# Mutating an antibody against a DUF302 protein

A lysine on one helix of the DUF302 domain-containing protein from Exiguobacterium marked the site in this study. The third heavy-chain loop of an antibody Fv met it with a salt bridge, backbone hydrogen bonds and close packing. All structures and binding outcomes here were computed, not measured.

Target: MFDYTVTSHHDLDRVMTQLKQALSEASFGVLWEFDLAKKFEEKELSFAENYHILEVCQPKEAHRVVSHDLRAGYFLPCKIVVYTEDGQTKIGMPKPTALMDLADEAALQTVAEEVEHTLRHVIDQSAQ

Starting antibody: VH: EVQLVQSGAEVKKPGASVKVSCKASGYTFTDIDMHWVRQAPGQGLEWIGGIMLFFDTTFYRRKFQGRVTMTADTSTSTVYMELSSLRSEDTAVYYCARDLDLSSPAFYWGQGTLVTVSS VL: DVQVTQSPSSLSASVGDRVTITCRSSESLSRYLGIQHLSWYLHKPGKAPQLLIYEADNLESGVPDRFSGSGSGTDFTLTISSLQPEDFATYYCQQELLKPYTFGQGTKVEIK

The two are predicted to dock like this:
């Protein structure tokens, strides 16, 4: 499976707050946040769920990885999505290891494993 | 060239608040994370919290959550730590610190600010 | 929270002695390219802490080479090869992998 997705019993706003706090624990921050459902509404496209796309970054680690291999930037920044489904909030990401498997580089796979371990913890904390 | 200059010593009564400043110079202020650490008499070093200036986000140690606020003023390159509901055990030297550089989160320290809380 | 524990809490030594201080972490501090998220500080009363070693084994600029750091994962060591009069101080390790960042309880190095 390409994704890591968990469900929360909390509403989306609370999950978003907890996500930003958990990211900060690991020195990640949010570079960009996009409210896709709001964009659909502006375009008069019906859409029943809330849907937020975030791009997150740990600058010191990103600097190390890109300085080592410039192609690492093709997979950065990391993406996390927070959305509603069936009255529950979901938080998920594409697994960094799944993305880096395409690059066939051992050093990039090691980084992907570490980032994935960290971001799984972040996502789990955000759901509680 | 890099300097962190803190505000002067403070004497406060229990229940009051204190706001300590840390003025940074010699580097690009928003590139480097800032932290606050304290040392009570006869005790070790205790990290209170920090601010990631690039992201404008804070993280506080749980025991200070609800009593501490860290803010920054980019126009003056100054970070503030405000601690409320002071108690005698908050008597300490308070240090601001920054990350060593863009790669390492090791600390470069300010000179310290003594805060005395006396009844 | 990641905890770090120093040993010993204090020691007495003479000028010229070799001094070894250990720091143990509750979790591995290793990351990409073998980077170890542990630092060592020297602290004297009335002064700001001084960085000695970052990333477990890198000597900070201006720090004498009698100081060295080693270790990886959960076990780390600060060594002073030949103790000098200015080295009588309290030494702290700090983990900077995960917030809250934490310091060891300190090791006071005293003159014998």
């Amino acid at each position: 499976m390409f994704d890591y997705t968990v469900t929360s019993h909390h509403d989306l706003d609370r999950v978003m707050t907890q996500l930003k706090q958990a990211l900060s624990e690991a020195s990640f921050g949010v570079l960009w946040e996009f409210d896709l459902a709001k964009k659909f509404e502006e375009k008069e496209l019906s859409f029943a769920e809330n849907y937020h796309i975030l791009e997150v970054c740990q600058p010191k680690e990103a600097h190390r990885v890109v300085s080592h291999d410039l192609r690492a930037g093709y997979f950065l920044p990391c993406k996390i999505v927070v959305y509603t489904e069936d009255g529950q909030t979901k938080i998920g990401m594409p697994k960094p290891t799944a993305l880096m498997d395409l690059a066939d580089e051992a050093a990039l796979q090691t980084v992907a494993e570490e980032v994935e371990h960290t971001l799984r913890h972040v996502i789990d904390q955000s759901a509680q | 060239e890099v300097q962190l200059v803190q505000s002067g010593a403070e004497v406060k009564k229990p229940g009051a608040s204190v706001k300590v400043s840390c003025k940074a110079s010699g580097y690009t202020f928003t590139d480097i994370d800032m932290h606050w650490v304290r040392q009570a008499p006869g005790q070790g070093l205790e990290w209170i919290g920090g601010i990631m200036l690039f992201f404008d986000t804070t993280f506080y140690r749980r025991k200070f959550q609800g009593r501490v606020t860290m803010t920054a003023d980019t126009s003056t390159s100054t970070v503030y730590m405000e601690l409320s509901s002071l108690r005698s055990e908050d008597t300490a030297v308070y240090y601001c610190a920054r990350d060593l550089d863009l790669s390492s989160p090791a600390f470069y320290w300010g000179q310290g600010t003594l805060v005395t809380v006396s009844s | 929270d990641v905890q770090v524990t120093q040993s010993p809490s204090s020691l007495s030594a003479s000028v010229g002695d070799r001094v070894t201080i250990t720091c143990r972490s509750s979790e591995s501090l290793s990351r990409y390219l073998g980077i170890q998220h542990l630092s060592w500080y020297l602290h004297k009363p009335g002064k700001a802490p001084q960085l000695l070693i970052y990333e477990a084994d890198n000597l900070e600029s201006g720090v004498p080479d009698r100081f060295s750091g080693s270790g990886s994962g959960t076990d780390f060591t600060l060594t002073i090869s030949s103790l000098q009069p200015e080295d009588f101080a309290t030494y702290y390790c700090q983990q900077e992998l995960l917030k809250p960042y934490t310091f060891g309880q300190g090791t006071k190095v005293e003159i014998k």

Numbering runs sequentially along each chain. Antibody residues are labelled VH or VL, and the rest are the target's. Each design was built on and compared with the best so far, called the parent.

## VL histidine 37 to alanine and VL lysine 99 to leucine

For this pair, predicted binding deteriorated sharply relative to the parent. VL His37 had only grazed Glu61 and Arg64, whereas VL Lys99 had hydrogen-bonded to the backbones of Ser24 and Glu25 and rested against Glu25. That made the lysine the likelier loss, but the design yielded no reliable pose to check.

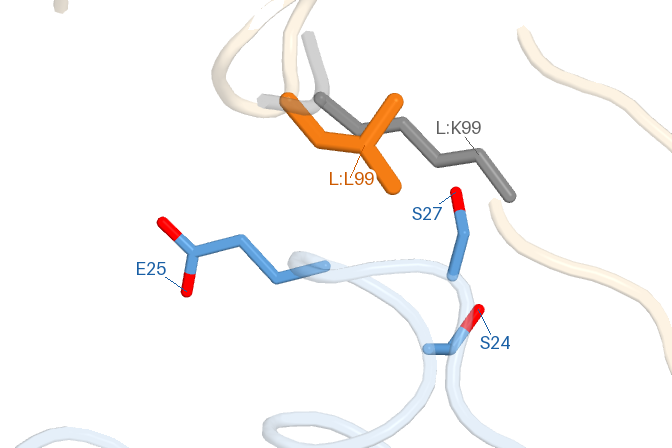
VL lysine 99 to leucine, overlaid on the parent's pose, with the old side chain gray, the new one orange, and target Ser24, Glu25 and Ser27 blue. Here and below, any dashes link polar atoms that lie close in one sampled model; a bond that most other predictions lack is treated as absent in the text.

## VH threonine 58 to isoleucine and VL arginine 31 to glycine

When these mutations were made, modelled recognition of the target worsened. VH Thr58 had skimmed Gln21 and Ser24, while VL Arg31 had lain against Glu114. Glycine removed a positive charge beside that acid and may have loosened the loop, though the new contacts were uncertain and neither mutation was tested alone.

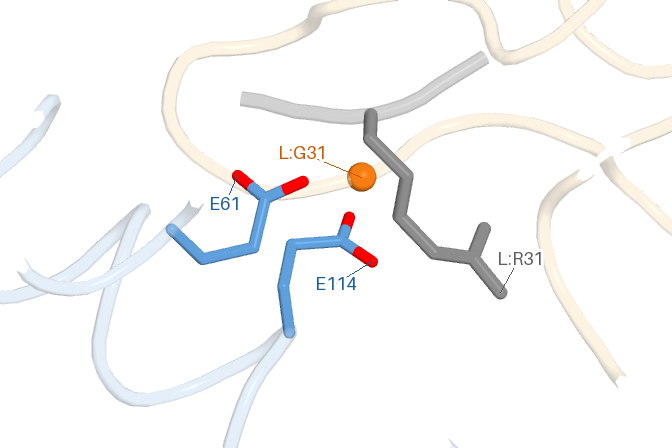
VL arginine 31 to glycine, with target Glu61 and Glu114.

## VH methionine 52 to glutamine and VL tyrosine 32 to isoleucine

With both in place, the antibody was predicted to outperform the parent. VH Met52 had touched Ser24 and Ser27. Glutamine, with its polar amide, stayed against Ser24 and hydrogen-bonded to it and to the Phe28 backbone. The smaller VL Ile32 traded the tyrosine's packing against Arg64 and Val65 for Glu61 and Glu114, keeping Val111 and a backbone hydrogen bond to Glu114.

Next door, VL Arg31 gained a salt bridge to Glu61 and a hydrogen bond to Thr118. VH Phe55 also reached Phe28, while VH Phe59 left Gln21. Either mutation could have driven the gain, and both were carried forward.

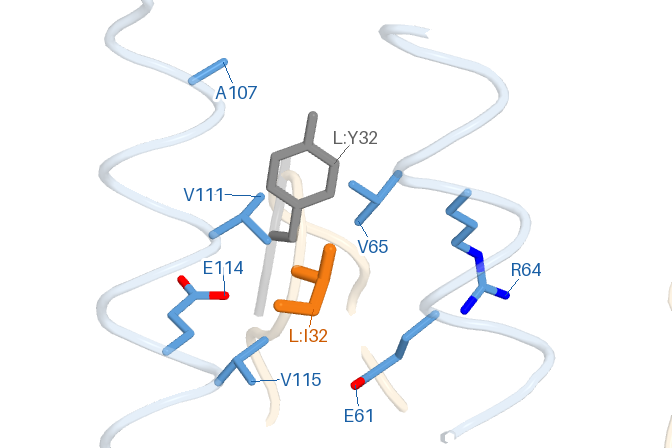
VL tyrosine 32 to isoleucine, with target Glu61, Arg64, Val65, Val111 and Glu114.

## VH phenylalanine 55 to leucine

With leucine installed, the design was expected to be a far inferior binder. VH Phe55 had covered Pro59 and the stretch from Phe28 to Leu31. No dependable pose emerged, but leucine, although hydrophobic, probably could not replace a flat ring across that much surface.

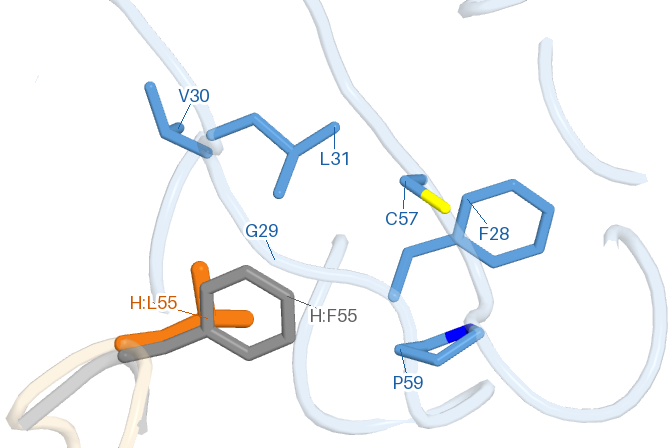
VH phenylalanine 55 to leucine, overlaid on the parent's pose, with target Phe28 through Leu31 and Pro59.

## VL isoleucine 32 to glutamine and VL glutamate 55 to arginine

This variant was a much weaker predicted binder than the parent. VL Glu55 had formed a salt bridge with Arg64, so arginine likely turned attraction into repulsion. Glutamine also put a polar group where VL Ile32 had met Val111. Without a trustworthy pose, both explanations stayed tentative.

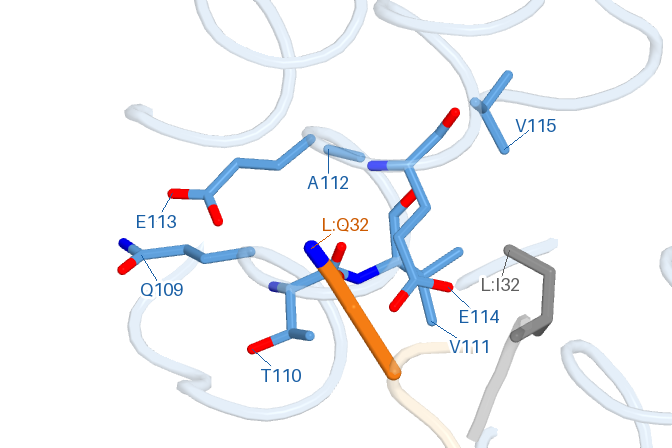
VL isoleucine 32 to glutamine, overlaid on the parent's pose, with target Gln109 through Val115.

## VH glutamine 52 to methionine and VL leucine 33 to phenylalanine

For this combination, computed binding improved on the parent. VL Phe33 kept the leucine's contacts with Arg64, His68 and Val111 and added Val65, suggesting that the ring filled this helical surface better. The restored VH Met52 gave up glutamine's hydrogen bonds to lie against Ser24 and Ser27 again, and VH Phe55 lost Phe28. Credit could not be divided between the mutations, and the design became the parent.

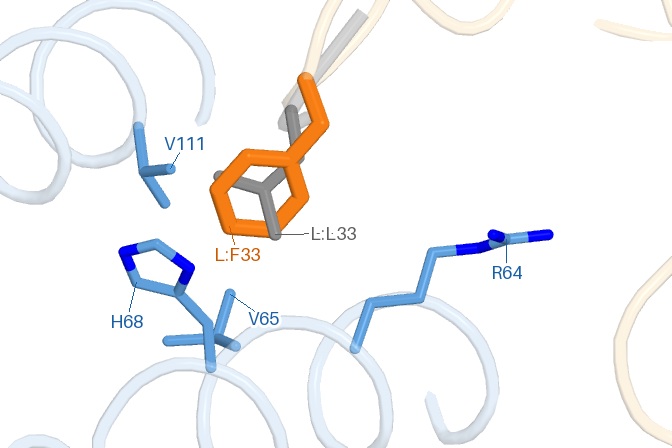
VL leucine 33 to phenylalanine, with target Arg64, Val65, His68 and Val111.

## VH proline 105 to tyrosine

Once this mutation was made, predicted recognition improved. Proline had touched only Lys60, while tyrosine reached Arg64 too, and neighbouring VH Ser104 gained a backbone hydrogen bond to Lys60. Aromatic rings sit well against long, positively charged side chains, and removing proline may also have let the loop adjust. The tyrosine was kept.

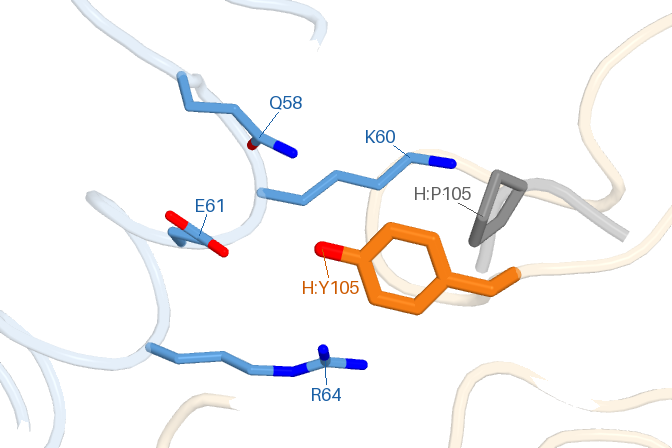
VH proline 105 to tyrosine, with target Gln58, Lys60, Glu61 and Arg64.

## VH aspartate 99 to tyrosine and VL arginine 31 to histidine

With these in place, the antibody fell far short of the parent in the predictions. VH Asp99 had formed a salt bridge with Lys60, and VL Arg31 another with Glu61. Neutral tyrosine and mostly neutral histidine would presumably sustain neither, although the complex could not be modelled with confidence.

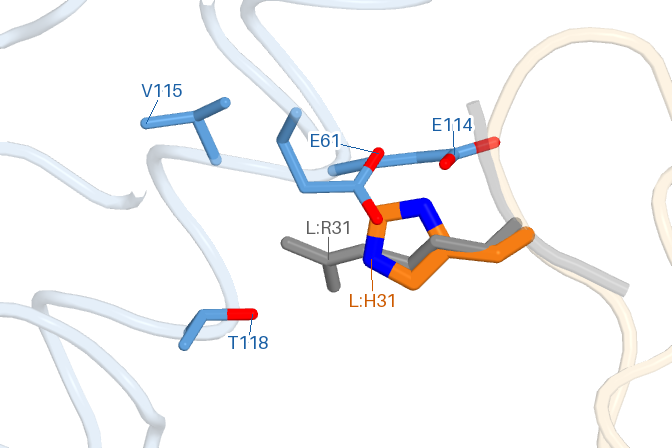
VL arginine 31 to histidine, with target Glu61, Glu114, Val115 and Thr118.

## VL leucine 98 to serine and VL lysine 99 to leucine

With this pair installed, the design was modelled as a greatly inferior binder. VL Leu98 had rested on Glu25 and Ala26, beside the hydrogen bonds of VL Lys99. The new pose was unclear, but serine offered little surface for packing, and leucine had no side-chain donor for the Ser24 backbone.

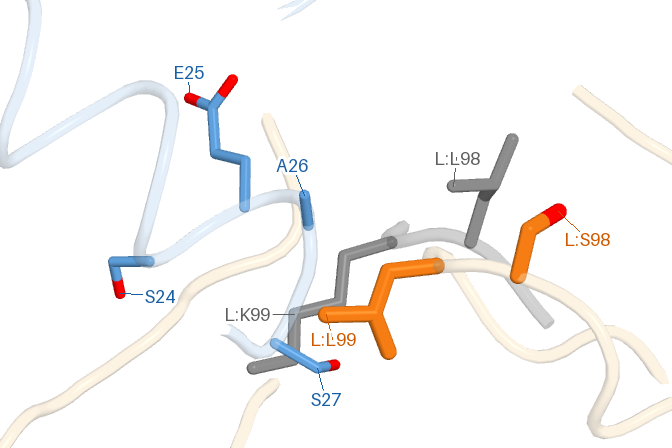
VL leucine 98 to serine and VL lysine 99 to leucine, with target Ser24 through Ser27.

## VL isoleucine 32 to histidine

The histidine variant was a weaker predicted binder than the parent. Its ring added hydrogen bonds to Glu61 and Glu114 and still touched Val111, but no longer packed against Glu61. Farther away, VH Met52 lost Ser24, VL Leu98 lost Ala26, and VL Lys99 lost its backbone bond to Glu25. Those losses may have outweighed the gains, which also included a bond between VH Thr58 and Ser24.

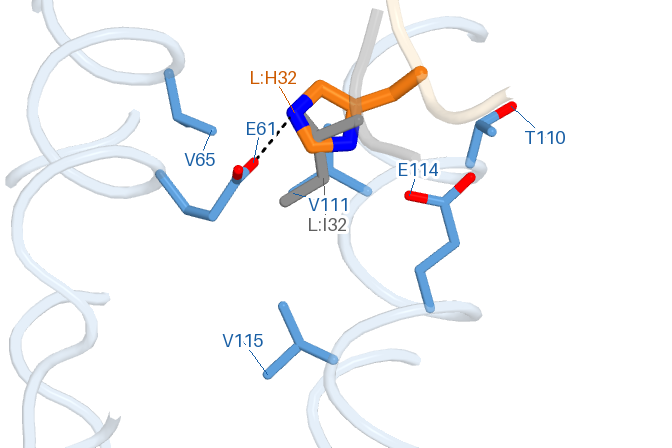
VL isoleucine 32 to histidine, with target Glu61, Val65, Val111 and Glu114.

## VH serine 104 to aspartate and VL lysine 99 to threonine

When both were changed, computed recognition deteriorated steeply. VH Ser104 had made a backbone hydrogen bond to Lys60, which an acid might seem to suit, while threonine was probably too short to replace VL Lys99 at Ser24. No credible pose was available. Every design lacking that lysine fared badly, though each carried a second mutation.

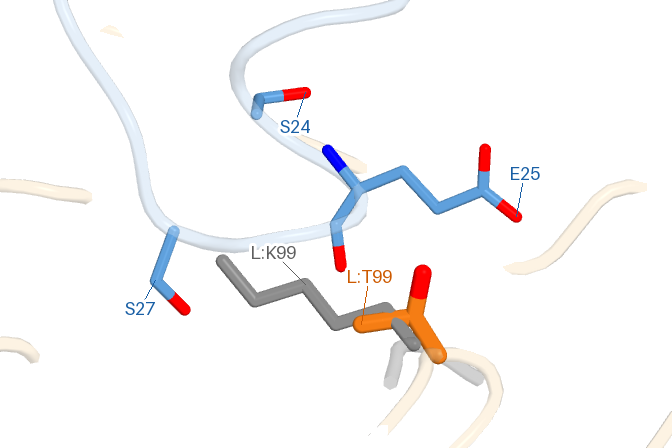
VL lysine 99 to threonine, overlaid on the parent's pose, with target Ser24, Glu25 and Ser27.

## VL arginine 31 to glutamate

With glutamate in place, the antibody was predicted to underperform the parent by a wide margin. The salt bridge to Glu61 and hydrogen bond to Thr118 vanished, and a negative charge now sat near Glu114. Together with the glycine and histidine designs, this suggested that the acidic patch favored a long, positive partner.

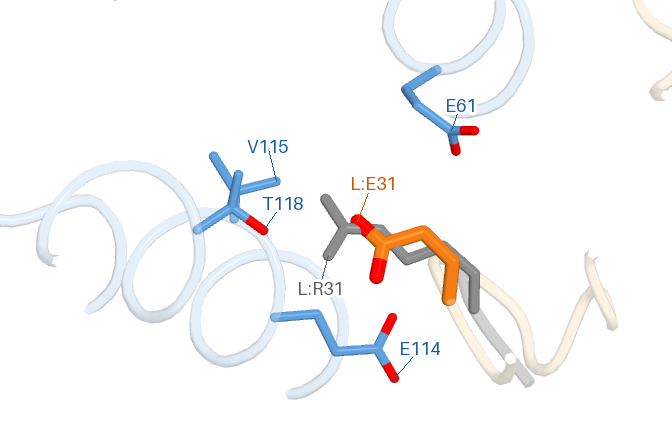
VL arginine 31 to glutamate, with target Glu61, Glu114, Val115 and Thr118.

## VH threonine 58 to proline

With proline installed, the design was expected to be a much poorer binder. Threonine had only brushed the target, and proline made no consistent contact. VH Phe59 lost Glu25, while VH Asp99 gained packing against Lys60 and VL Lys99 a bond to Ser27. These shifts did not explain so large a drop, though proline may have strained the backbone.

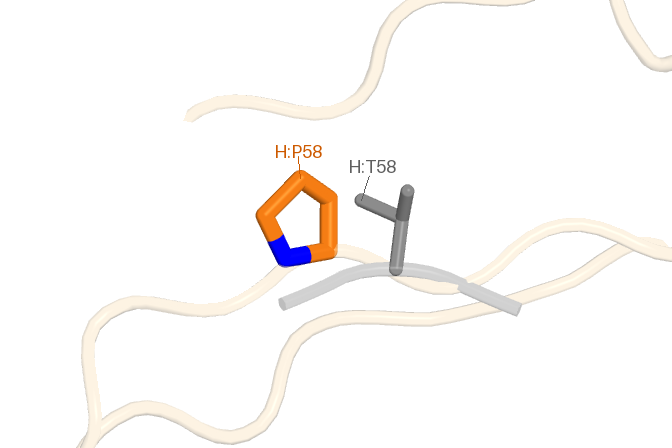
VH threonine 58 to proline, with no target residue near enough to draw.

## VL leucine 98 to serine

As a lone mutation, serine gave a far weaker predicted binder. The leucine's packing against Glu25 and Ala26 disappeared, VH Phe54 lost Leu31, VH Phe59 lost Glu25, and VL Lys99 lost its backbone bond to Glu25. New contacts, including a hydrogen bond from VH Tyr105 to Glu61, did not compensate. The leucine seemed to help seat this whole side of the interface.

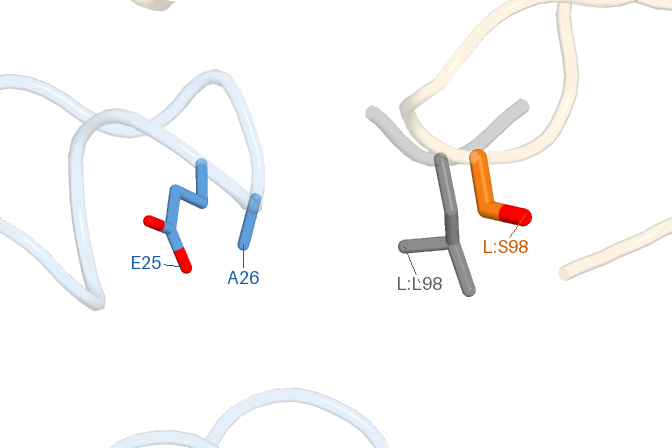
VL leucine 98 to serine, with target Glu25 and Ala26.

## The best design

The best design combined VH proline 105 to tyrosine, VL tyrosine 32 to isoleucine and VL leucine 33 to phenylalanine. Its predicted binding was far better than the starting antibody's, with moderate confidence in the modelled interface.

Final antibody: VH: EVQLVQSGAEVKKPGASVKVSCKASGYTFTDIDMHWVRQAPGQGLEWIGGIMLFFDTTFYRRKFQGRVTMTADTSTSTVYMELSSLRSEDTAVYYCARDLDLSSYAFYWGQGTLVTVSS VL: DVQVTQSPSSLSASVGDRVTITCRSSESLSRIFGIQHLSWYLHKPGKAPQLLIYEADNLESGVPDRFSGSGSGTDFTLTISSLQPEDFATYYCQQELLKPYTFGQGTKVEIK

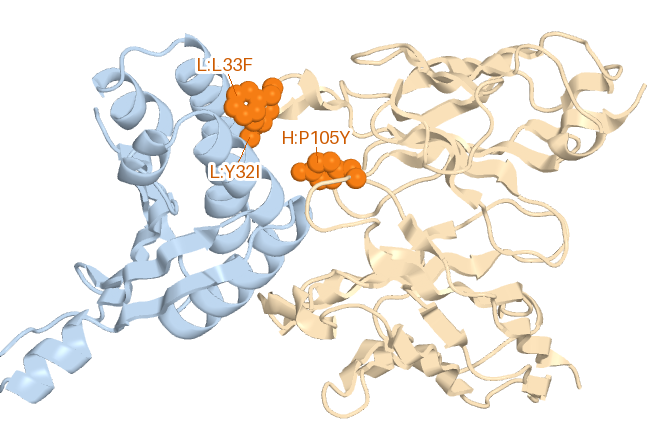
The final complex, with the target pale blue, the antibody pale orange, and side chains that differ from the start as orange spheres.

## What this target wanted

The predictions favored matched charges: VH Asp99 opposite Lys60, VL Glu55 opposite Arg64 and, most directly tested, VL Arg31 beside Glu61 and Glu114. Around them, they favored aromatic rings at VH 105 and VL 33 and a compact hydrophobic residue at VL 32, although both VL changes arrived in paired mutations.

Along Ser24 to Leu31, they favored a ring at VH 55, leucine's nonpolar bulk at VL 98 and, less certainly, lysine's long hydrogen-bond donor at VL 99. They argued against shrinking those side chains, neutralizing or reversing the paired charges, putting proline at VH 58, or adding hydrogen bonds at VL 32 at the expense of contacts elsewhere.